# Side-chain swaps in a minibinder for a Leptospira OmpA-like domain

The target was an OmpA-like domain-containing protein from Leptospira.

Target sequence: MVESVVYFQAGESKLEHQQILKLKEWMSPFLNQNLDSVLLVGSADRSGNLAKNRKLVKERIQNIRQVLLSLGIDSQVLQSESLEPIFGRTAEERKLFRSVGIKLSISE

Starting binder: MSKFNPFFFTVYSDDDDDLEEIISRIVLDLMFLYQEQVKQIRASKDDDDDVVEEEEKLEEKFLDAVSIVLKLSR

Structure prediction before any mutation:
Amino acid sequence: MVESVVYFQAGESKLEHQQILKLKEWMSPFLNQNLDSVLLVGSADRSGNLAKNRKLVKERIQNIRQVLLSLGIDSQVLQSESLEPIFGRTAEERKLFRSVGIKLSISE
Amino acid sequence: MSKFNPFFFTVYSDDDDDLEEIISRIVLDLMFLYQEQVKQIRASKDDDDDVVEEEEKLEEKFLDAVSIVLKLSR
């Protein structure tokens, strides 16, 4: 099992250029292997409007998905899970919850 | 390199980035587990006030676990 996490600023779903490059670099060694599945786990901190935070989760997932599709990953192996926004007691915790996790399942 | 080895990938990082990546993976797994437990509690709710209390206790345990992981990072 191989995992990585991409972080976002409060209220943002956009990927910075350097995040896109780093994500592509991280994925590179797996592009020529048998990917059984790629699961995108999206989350947001539960500050502010709940409906907007749920929308942020979906947008964050979609933006990561577009990068992976641009690398040639088959859309049929891409899966997503939208987590409900998560309450954080501190700014540090809330930063951790503004993320998309990427979980790769690779066959032998 | 016939089989992918996540340990090899981790070993090639030689900065605090490895620790931060490990912490990120742990927190991601905690977040996923937490949300799965919430789904289980809500699926069993039949208007019982114990469901709300159970969710609040679960949230507290989750946040305590995250705080412990963050303290390991400094």

All structures and binding effects here were computed, and none was tested experimentally.

## 1. L28A/D29L/Q35N

With L28A/D29L/Q35N, all in the binder's first helix, predicted binding was much weaker. L28 had rested on target V5, V41, G101 and K103, whereas alanine only grazed V5. L29 gave up a salt bridge to target K103, and N35 lost glutamine's hydrogen bond to the target's E84 backbone. The binder shifted, and the starting design remained the incumbent.

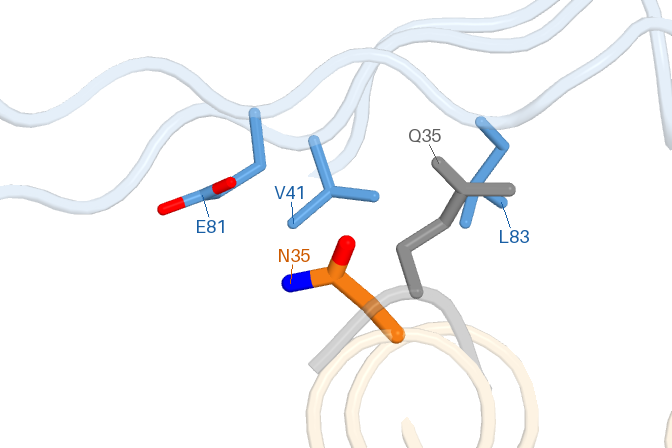
Q35N near target V41, E81 and L83, with the old binder overlaid on the new pose (old side chain gray, new orange, target residues blue). Here and below, any dashes link polar atoms that lie close in one sampled model; only those that persist from model to model count as bonds in the text.

## 2. M31W/Q35R/S67W

M31W/Q35R/S67W was predicted to weaken binding greatly, leaving no reliable placement. In the incumbent, first-helix M31 lay against target L83, I86 and F97, Q35 sat alongside, and second-helix S67 hydrogen-bonded to target R89 and E93. The larger side chains may have crowded these sites.

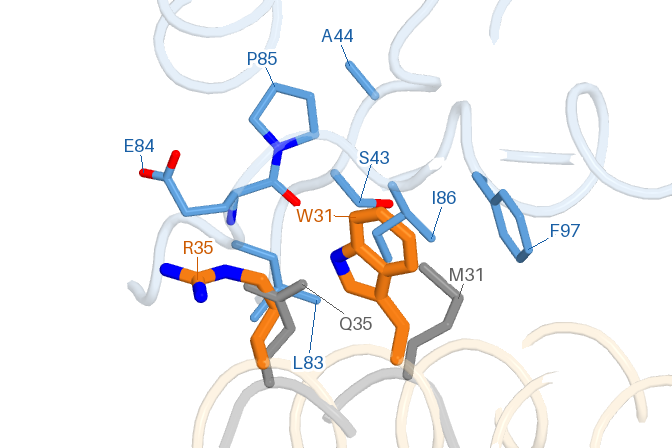
M31W and Q35R overlaid on the earlier pose, near target L83, E84, I86 and F97.

## 3. F4L/M31I/Q35W

The modelled interaction got weaker with F4L/M31I/Q35W. Binder position 4, in a loop, made no lasting contact either way. Branched I31 only brushed the target where flexible methionine had settled in. W35 spread over target L39, V41, E81 and L83, but the binder moved and its S24 lost a hydrogen bond to target Y7.

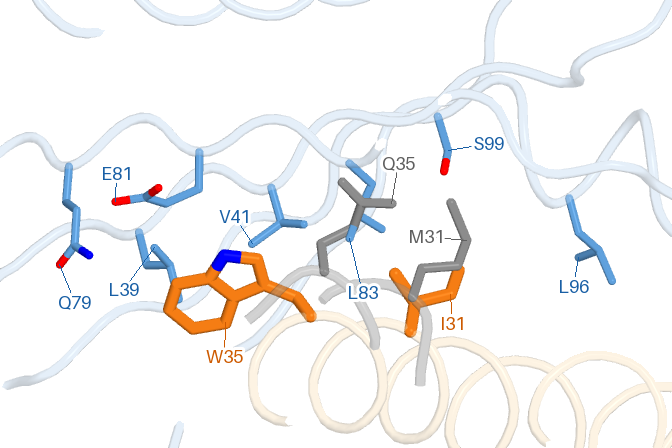
Q35W and M31I near target L39, V41, E81 and L83, with the old binder overlaid on the new pose.

## 4. K3N/L19P/Q35N

Predicted binding was weaker for K3N/L19P/Q35N. N35 hydrogen-bonded to target E81 in place of the E84 backbone, and in the altered pose binder E59 left target R46 and F87. Binder positions 3 and 19 held no steady contacts, although proline could have disturbed the first helix.

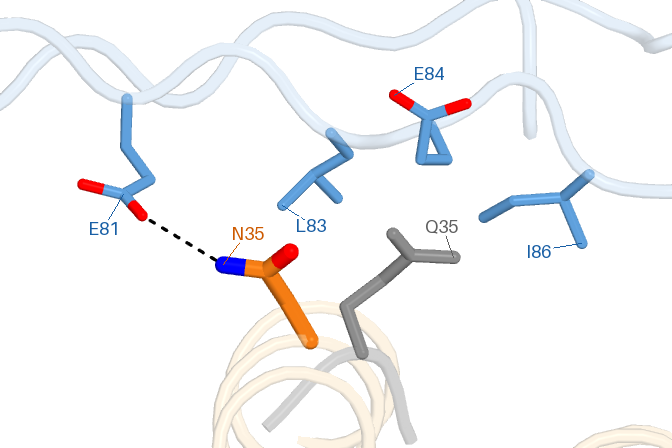
Q35N beside target E81, L83, E84 and I86.

## 5. K3M/D29S/E59K

K3M/D29S/E59K made predicted binding far weaker, and the candidate could not be placed with confidence. Binder K3 had no lasting partner, but D29 had paired with target K103, and second-helix E59 with target R46. Both acids disappeared, and K59 might have repelled R46.

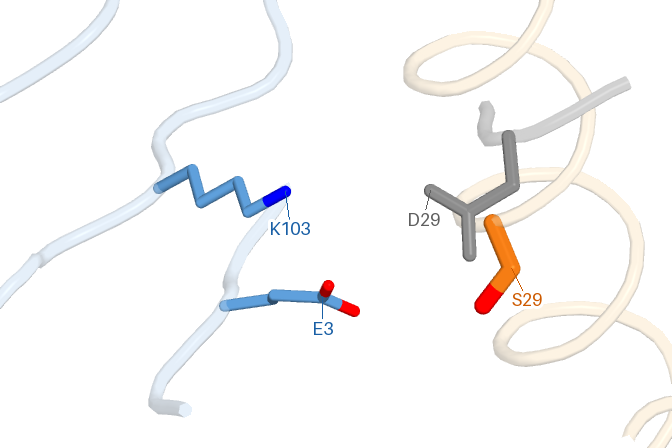
D29S near target E3 and K103.

## 6. P6W/S24V/D29N/D64Y

For P6W/S24V/D29N/D64Y, the modelled interaction was much weaker. First-helix V24 still touched target Y7 but lacked serine's hydrogen-bonding hydroxyl. N29 traded the salt bridge with target K103 for a hydrogen bond to E3. Second-helix Y64 lost the salt bridge to target R89 and, like W6, found no steady partner. Binder L28 slid off target V41 and G101.

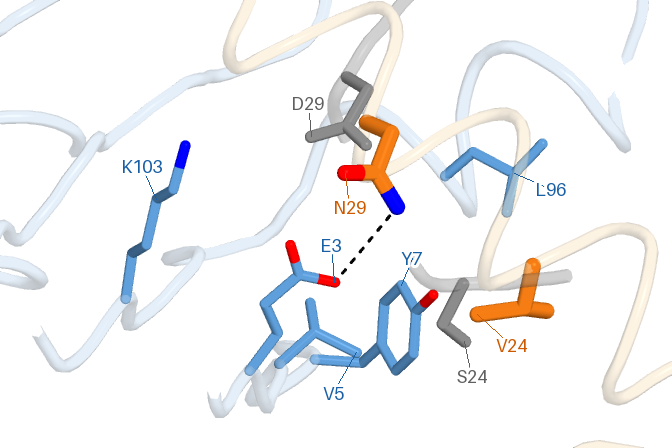
S24V and D29N near target E3, V5, Y7 and K103.

## 7. K3R/Q35L/K39F

K3R/Q35L/K39F was predicted to weaken binding severely, and no dependable complex emerged. Beyond the conservative loop swap, it made two first-helix positions hydrophobic. Q35 had hydrogen-bonded to the target's E84 backbone and K39 had paired with target E81, so this edge may need a polar partner.

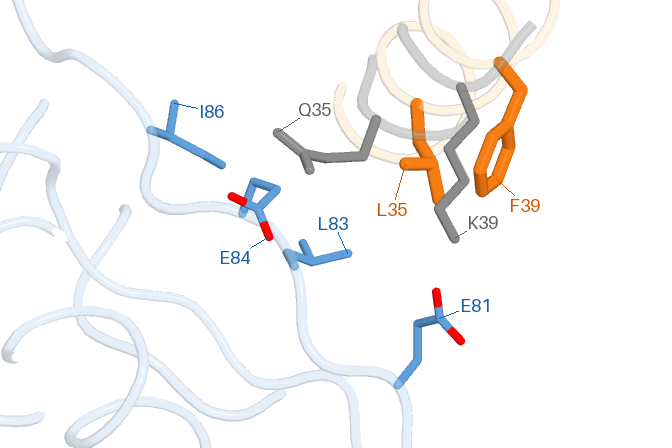
Q35L and K39F overlaid on the earlier pose, near target E81, L83 and E84.

## 8. F4L/D64W/L70Y

Predicted binding became much weaker with F4L/D64W/L70Y, and the binder's position was unresolved. Tryptophan could not reproduce D64's salt bridge to target R89. Tyrosine may also have fitted poorly where L70, late in the second helix, had met target L96.

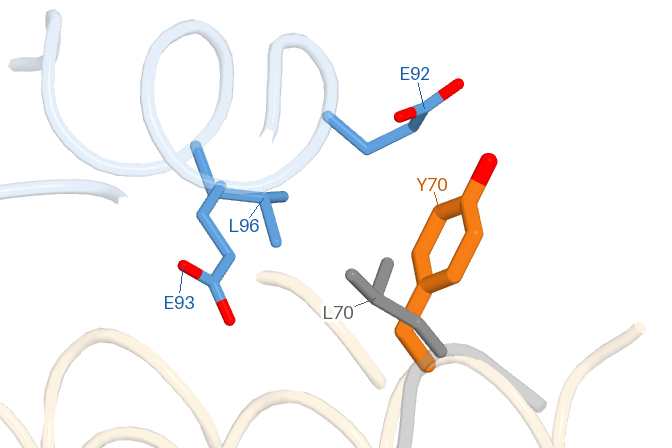
L70Y near target E92, E93 and L96.

## 9. F4L/L63Q/L70M

F4L/L63Q/L70M gave a weaker modelled interaction. Second-helix L63 had nestled among target F87, R89 and F97. Glutamine hydrogen-bonded to R89 and the F87 backbone but no longer covered either ring. M70 reached target E92 and E93 as well as L96, while L4 stayed clear. The new polar contacts perhaps failed to repay the lost hydrophobic burial.

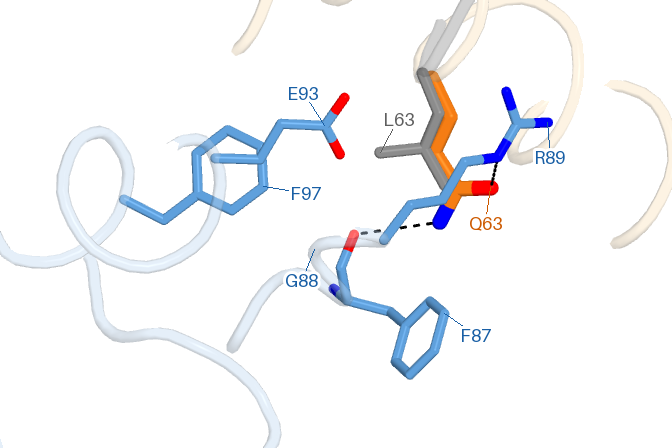
L63Q among target F87, R89 and F97.

## 10. K3Y/F4E/Q35E/F62L

With K3Y/F4E/Q35E/F62L, predicted binding was far weaker. Neither loop swap engaged the target, and E35 brought negative charge close to target E81. Second-helix F62 had leaned on target I86 and F97, but the smaller leucine scarcely reached I86. Repulsion and poorer packing could both have contributed as the binder shifted.

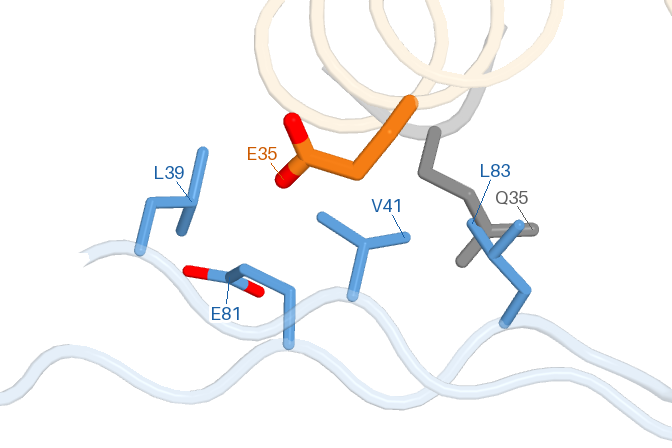
Q35E near target V41, E81 and L83, with the old binder overlaid on the new pose.

## 11. F4Y/V27F/V66H

F4Y/V27F/V66H was predicted to weaken binding sharply and yielded no trustworthy pose. Binder F4 had no steady contact, but first-helix V27 had touched target L96, and second-helix V66 had skimmed E93 and L96. Two rings may have been too bulky there.

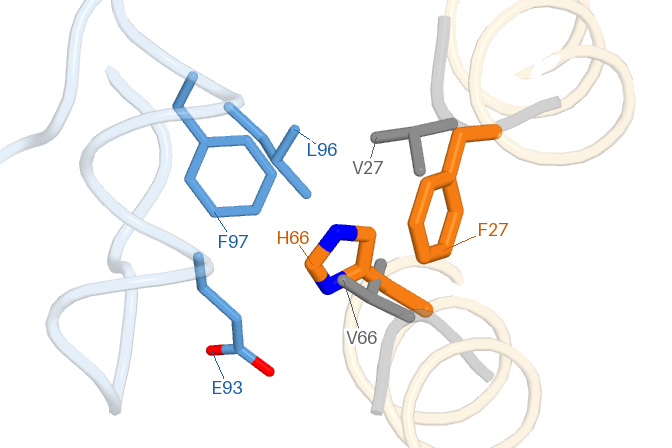
V66H and V27F near target E93, L96 and F97.

## 12. P6I/M31F/E59R/L70M

The modelled interaction got much weaker with P6I/M31F/E59R/L70M, and the docking was uncertain. The swaps put a rigid ring at binder position 31 and a positive charge where E59 had paired with target R46. Either could have hurt, though neither was separated from the swaps at 6 and 70.

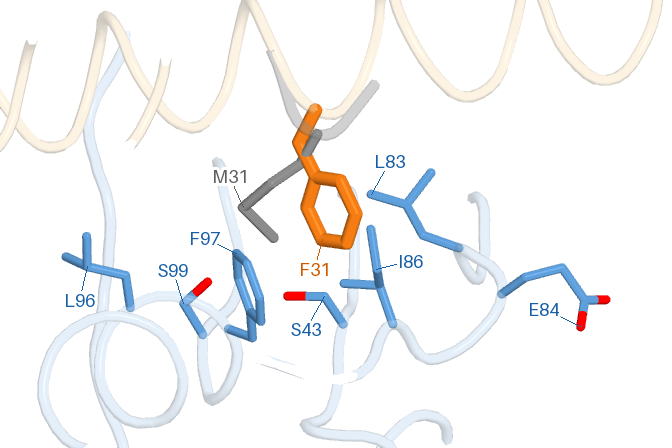
M31F near target L83, I86 and F97.

## 13. S24I/L28D/V66H

Predicted binding was far weaker for S24I/L28D/V66H, which had no well-defined pose. I24 removed the hydroxyl that bonded to target Y7, and H66 added bulk near target L96. D28 put a charge where leucine had covered target V5, V41 and G101, a largely nonpolar surface where shedding water would probably be costly.

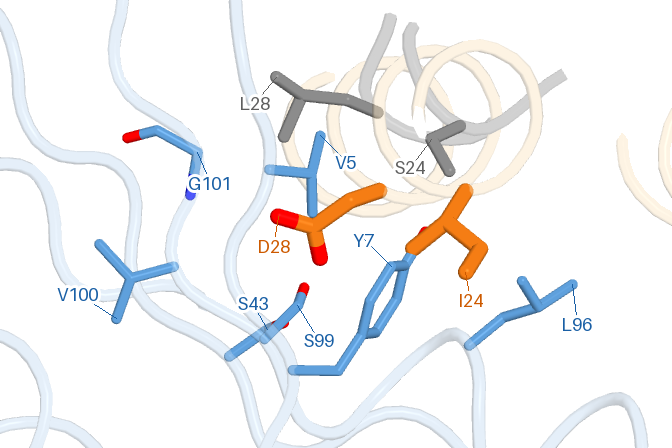
L28D and S24I overlaid on the earlier pose, near target V5, Y7 and G101.

## 14. F4Y/F9R/Q35Y

F4Y/F9R/Q35Y was predicted to weaken binding. Y4 reached target K22, and first-helix R9 met target V5 where phenylalanine had touched W26. Y35 covered the same target residues as W35 had. Again the binder moved, parting its S24 from target V5 and Y7 and its L28 from V41.

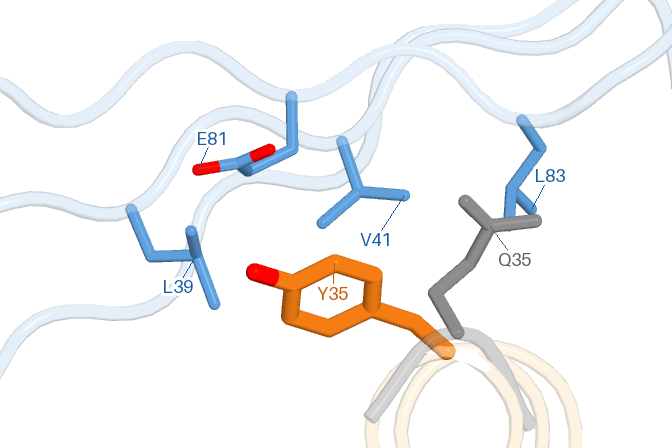
Q35Y near target L39, V41, E81 and L83, with the old binder overlaid on the new pose.

## 15. S24V/M31V/D64M

S24V/M31V/D64M left predicted binding much weaker and the placement unreliable. The swaps removed the groups that bonded to target Y7 and R89. Short, branched V31 probably also lacked methionine's reach toward target I86 and F97.

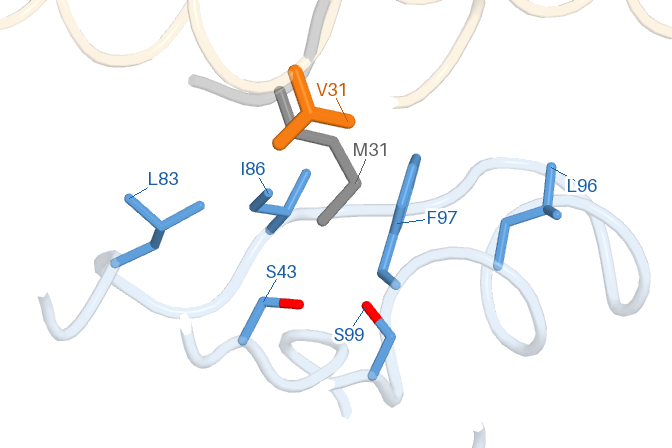
M31V overlaid on the earlier pose, near target L83, I86 and F97.

## 16. T10V/F32R/Q35N

With T10V/F32R/Q35N, all in the first helix, predicted binding was stronger. F32 had lain against target V41 and E81. Arginine kept the V41 contact and took over the E81 salt bridge from binder K39, despite approaching positively charged target K103. N35 preserved the contact with target L83 and the E84 backbone bond, while V10 had no steady partner.

Because Q35N had also appeared in candidates with weaker predicted binding, R32 was the likeliest contributor, though it was not tested alone. All three swaps carried forward in the new incumbent.

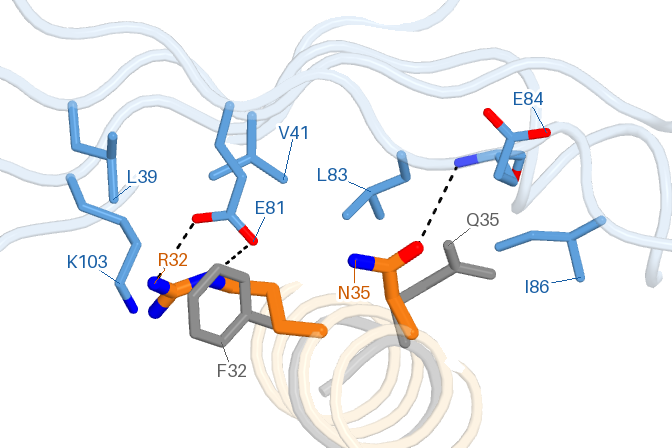
F32R and Q35N near target V41, E81, L83, E84 and K103.

## 17. F4I/L28F/D29R/E59Q

F4I/L28F/D29R/E59Q was predicted to strengthen binding further. In the incumbent, L28 touched target V41 and G101, and phenylalanine extended that coverage to V5, S99 and V100. D29 had paired with target K103 while sitting near acidic E3, whereas R29 formed a salt bridge with E3 itself.

Q59 stayed on target F87 without the R46 salt bridge, N35 lost its bond to the target backbone, and I4 remained unengaged. Broader packing and better charge matching plausibly outweighed the losses. This candidate became the incumbent, keeping all four swaps.

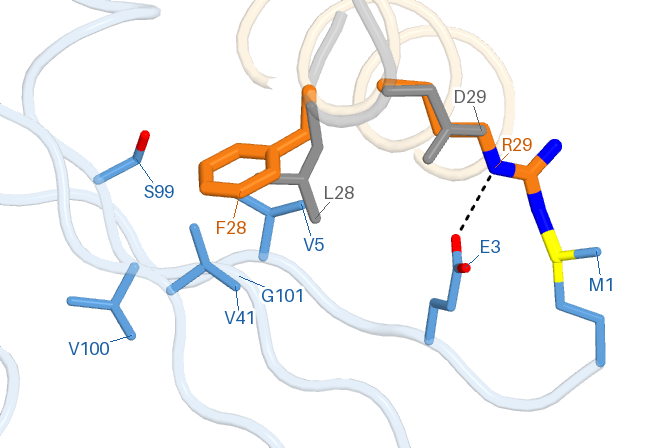
L28F and D29R near target E3, V5, V41, S99, V100 and G101.

## 18. V27L/R29L/R32K/N35S

For V27L/R29L/R32K/N35S, the modelled interaction was far weaker, with no credible pose. L29 could not pair with target E3, and K32 kept the charge but lacked arginine's broad hydrogen-bonding group for target E81. L27 added bulk by target L96, and S35 shortened the side chain facing L83. Their separate effects could not be resolved.

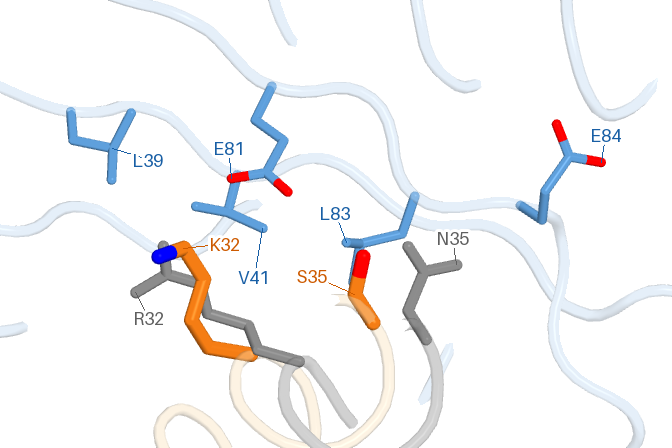
R32K and N35S near target V41, E81 and L83.

## 19. D17L/F28M/R29D/Q59E

Predicted binding got weaker with D17L/F28M/R29D/Q59E. M28 retained only target V41 and G101, and first-helix L17 had no lasting contact. The restored acids regained salt bridges to target K103 and R46, but D29 again sat near target E3. This supported the value of F28 and R29 without distinguishing between them, and the incumbent stood.

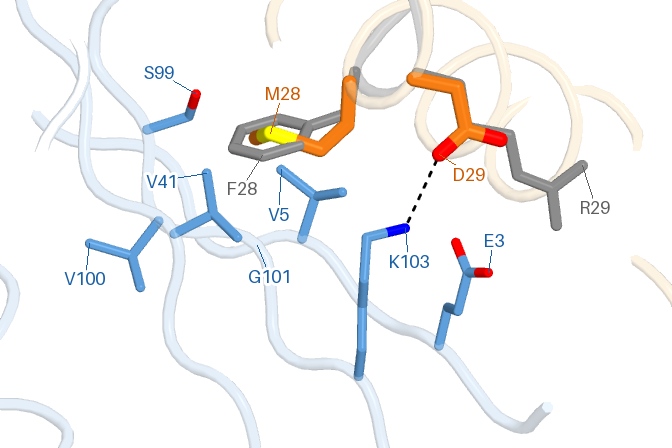
F28M and R29D near target E3, V5, V41, G101 and K103.

## The final design and what the target favored

Candidate 17 was the best overall, carrying F4I/T10V/L28F/D29R/F32R/Q35N/E59Q. Its interface was modelled with confidence, and its predicted binding was stronger than the starting binder's.

Final binder: MSKINPFFFVVYSDDDDDLEEIISRIVFRLMRLYNEQVKQIRASKDDDDDVVEEEEKLQEKFLDAVSIVLKLSR

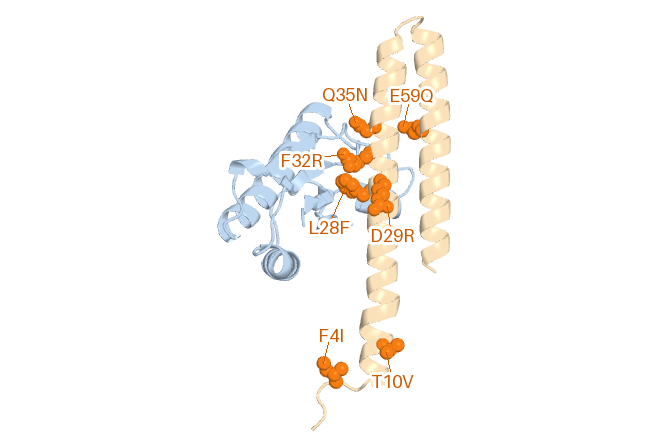
The final complex, with the target pale blue, the binder pale orange and side chains that differ from the start as orange spheres.

Every candidate combined swaps, so single-position preferences remained inferences. The predictions favored a hydrophobic core: an aromatic ring at binder position 28 over target V5, V41 and S99 to G101, with binder M31, F62 and L63 covering target I86, F87 and F97. Aliphatic V27 and L70 flanked target L96.

Around that core, they favored arginines at binder positions 29 and 32 facing target E3 and E81, and a compact amide at 35 beside target L83. Binder S24, D64 and S67 supplied polar partners for target Y7, R89 and E93. The salt bridges to target K103 and R46 appeared dispensable.

The predictions argued against a tiny or acidic residue at binder position 28, branched or aromatic replacements at 31, a ring or acid at 35, a positive charge at 59, and hydrophobic replacements at 24, 64 or 67.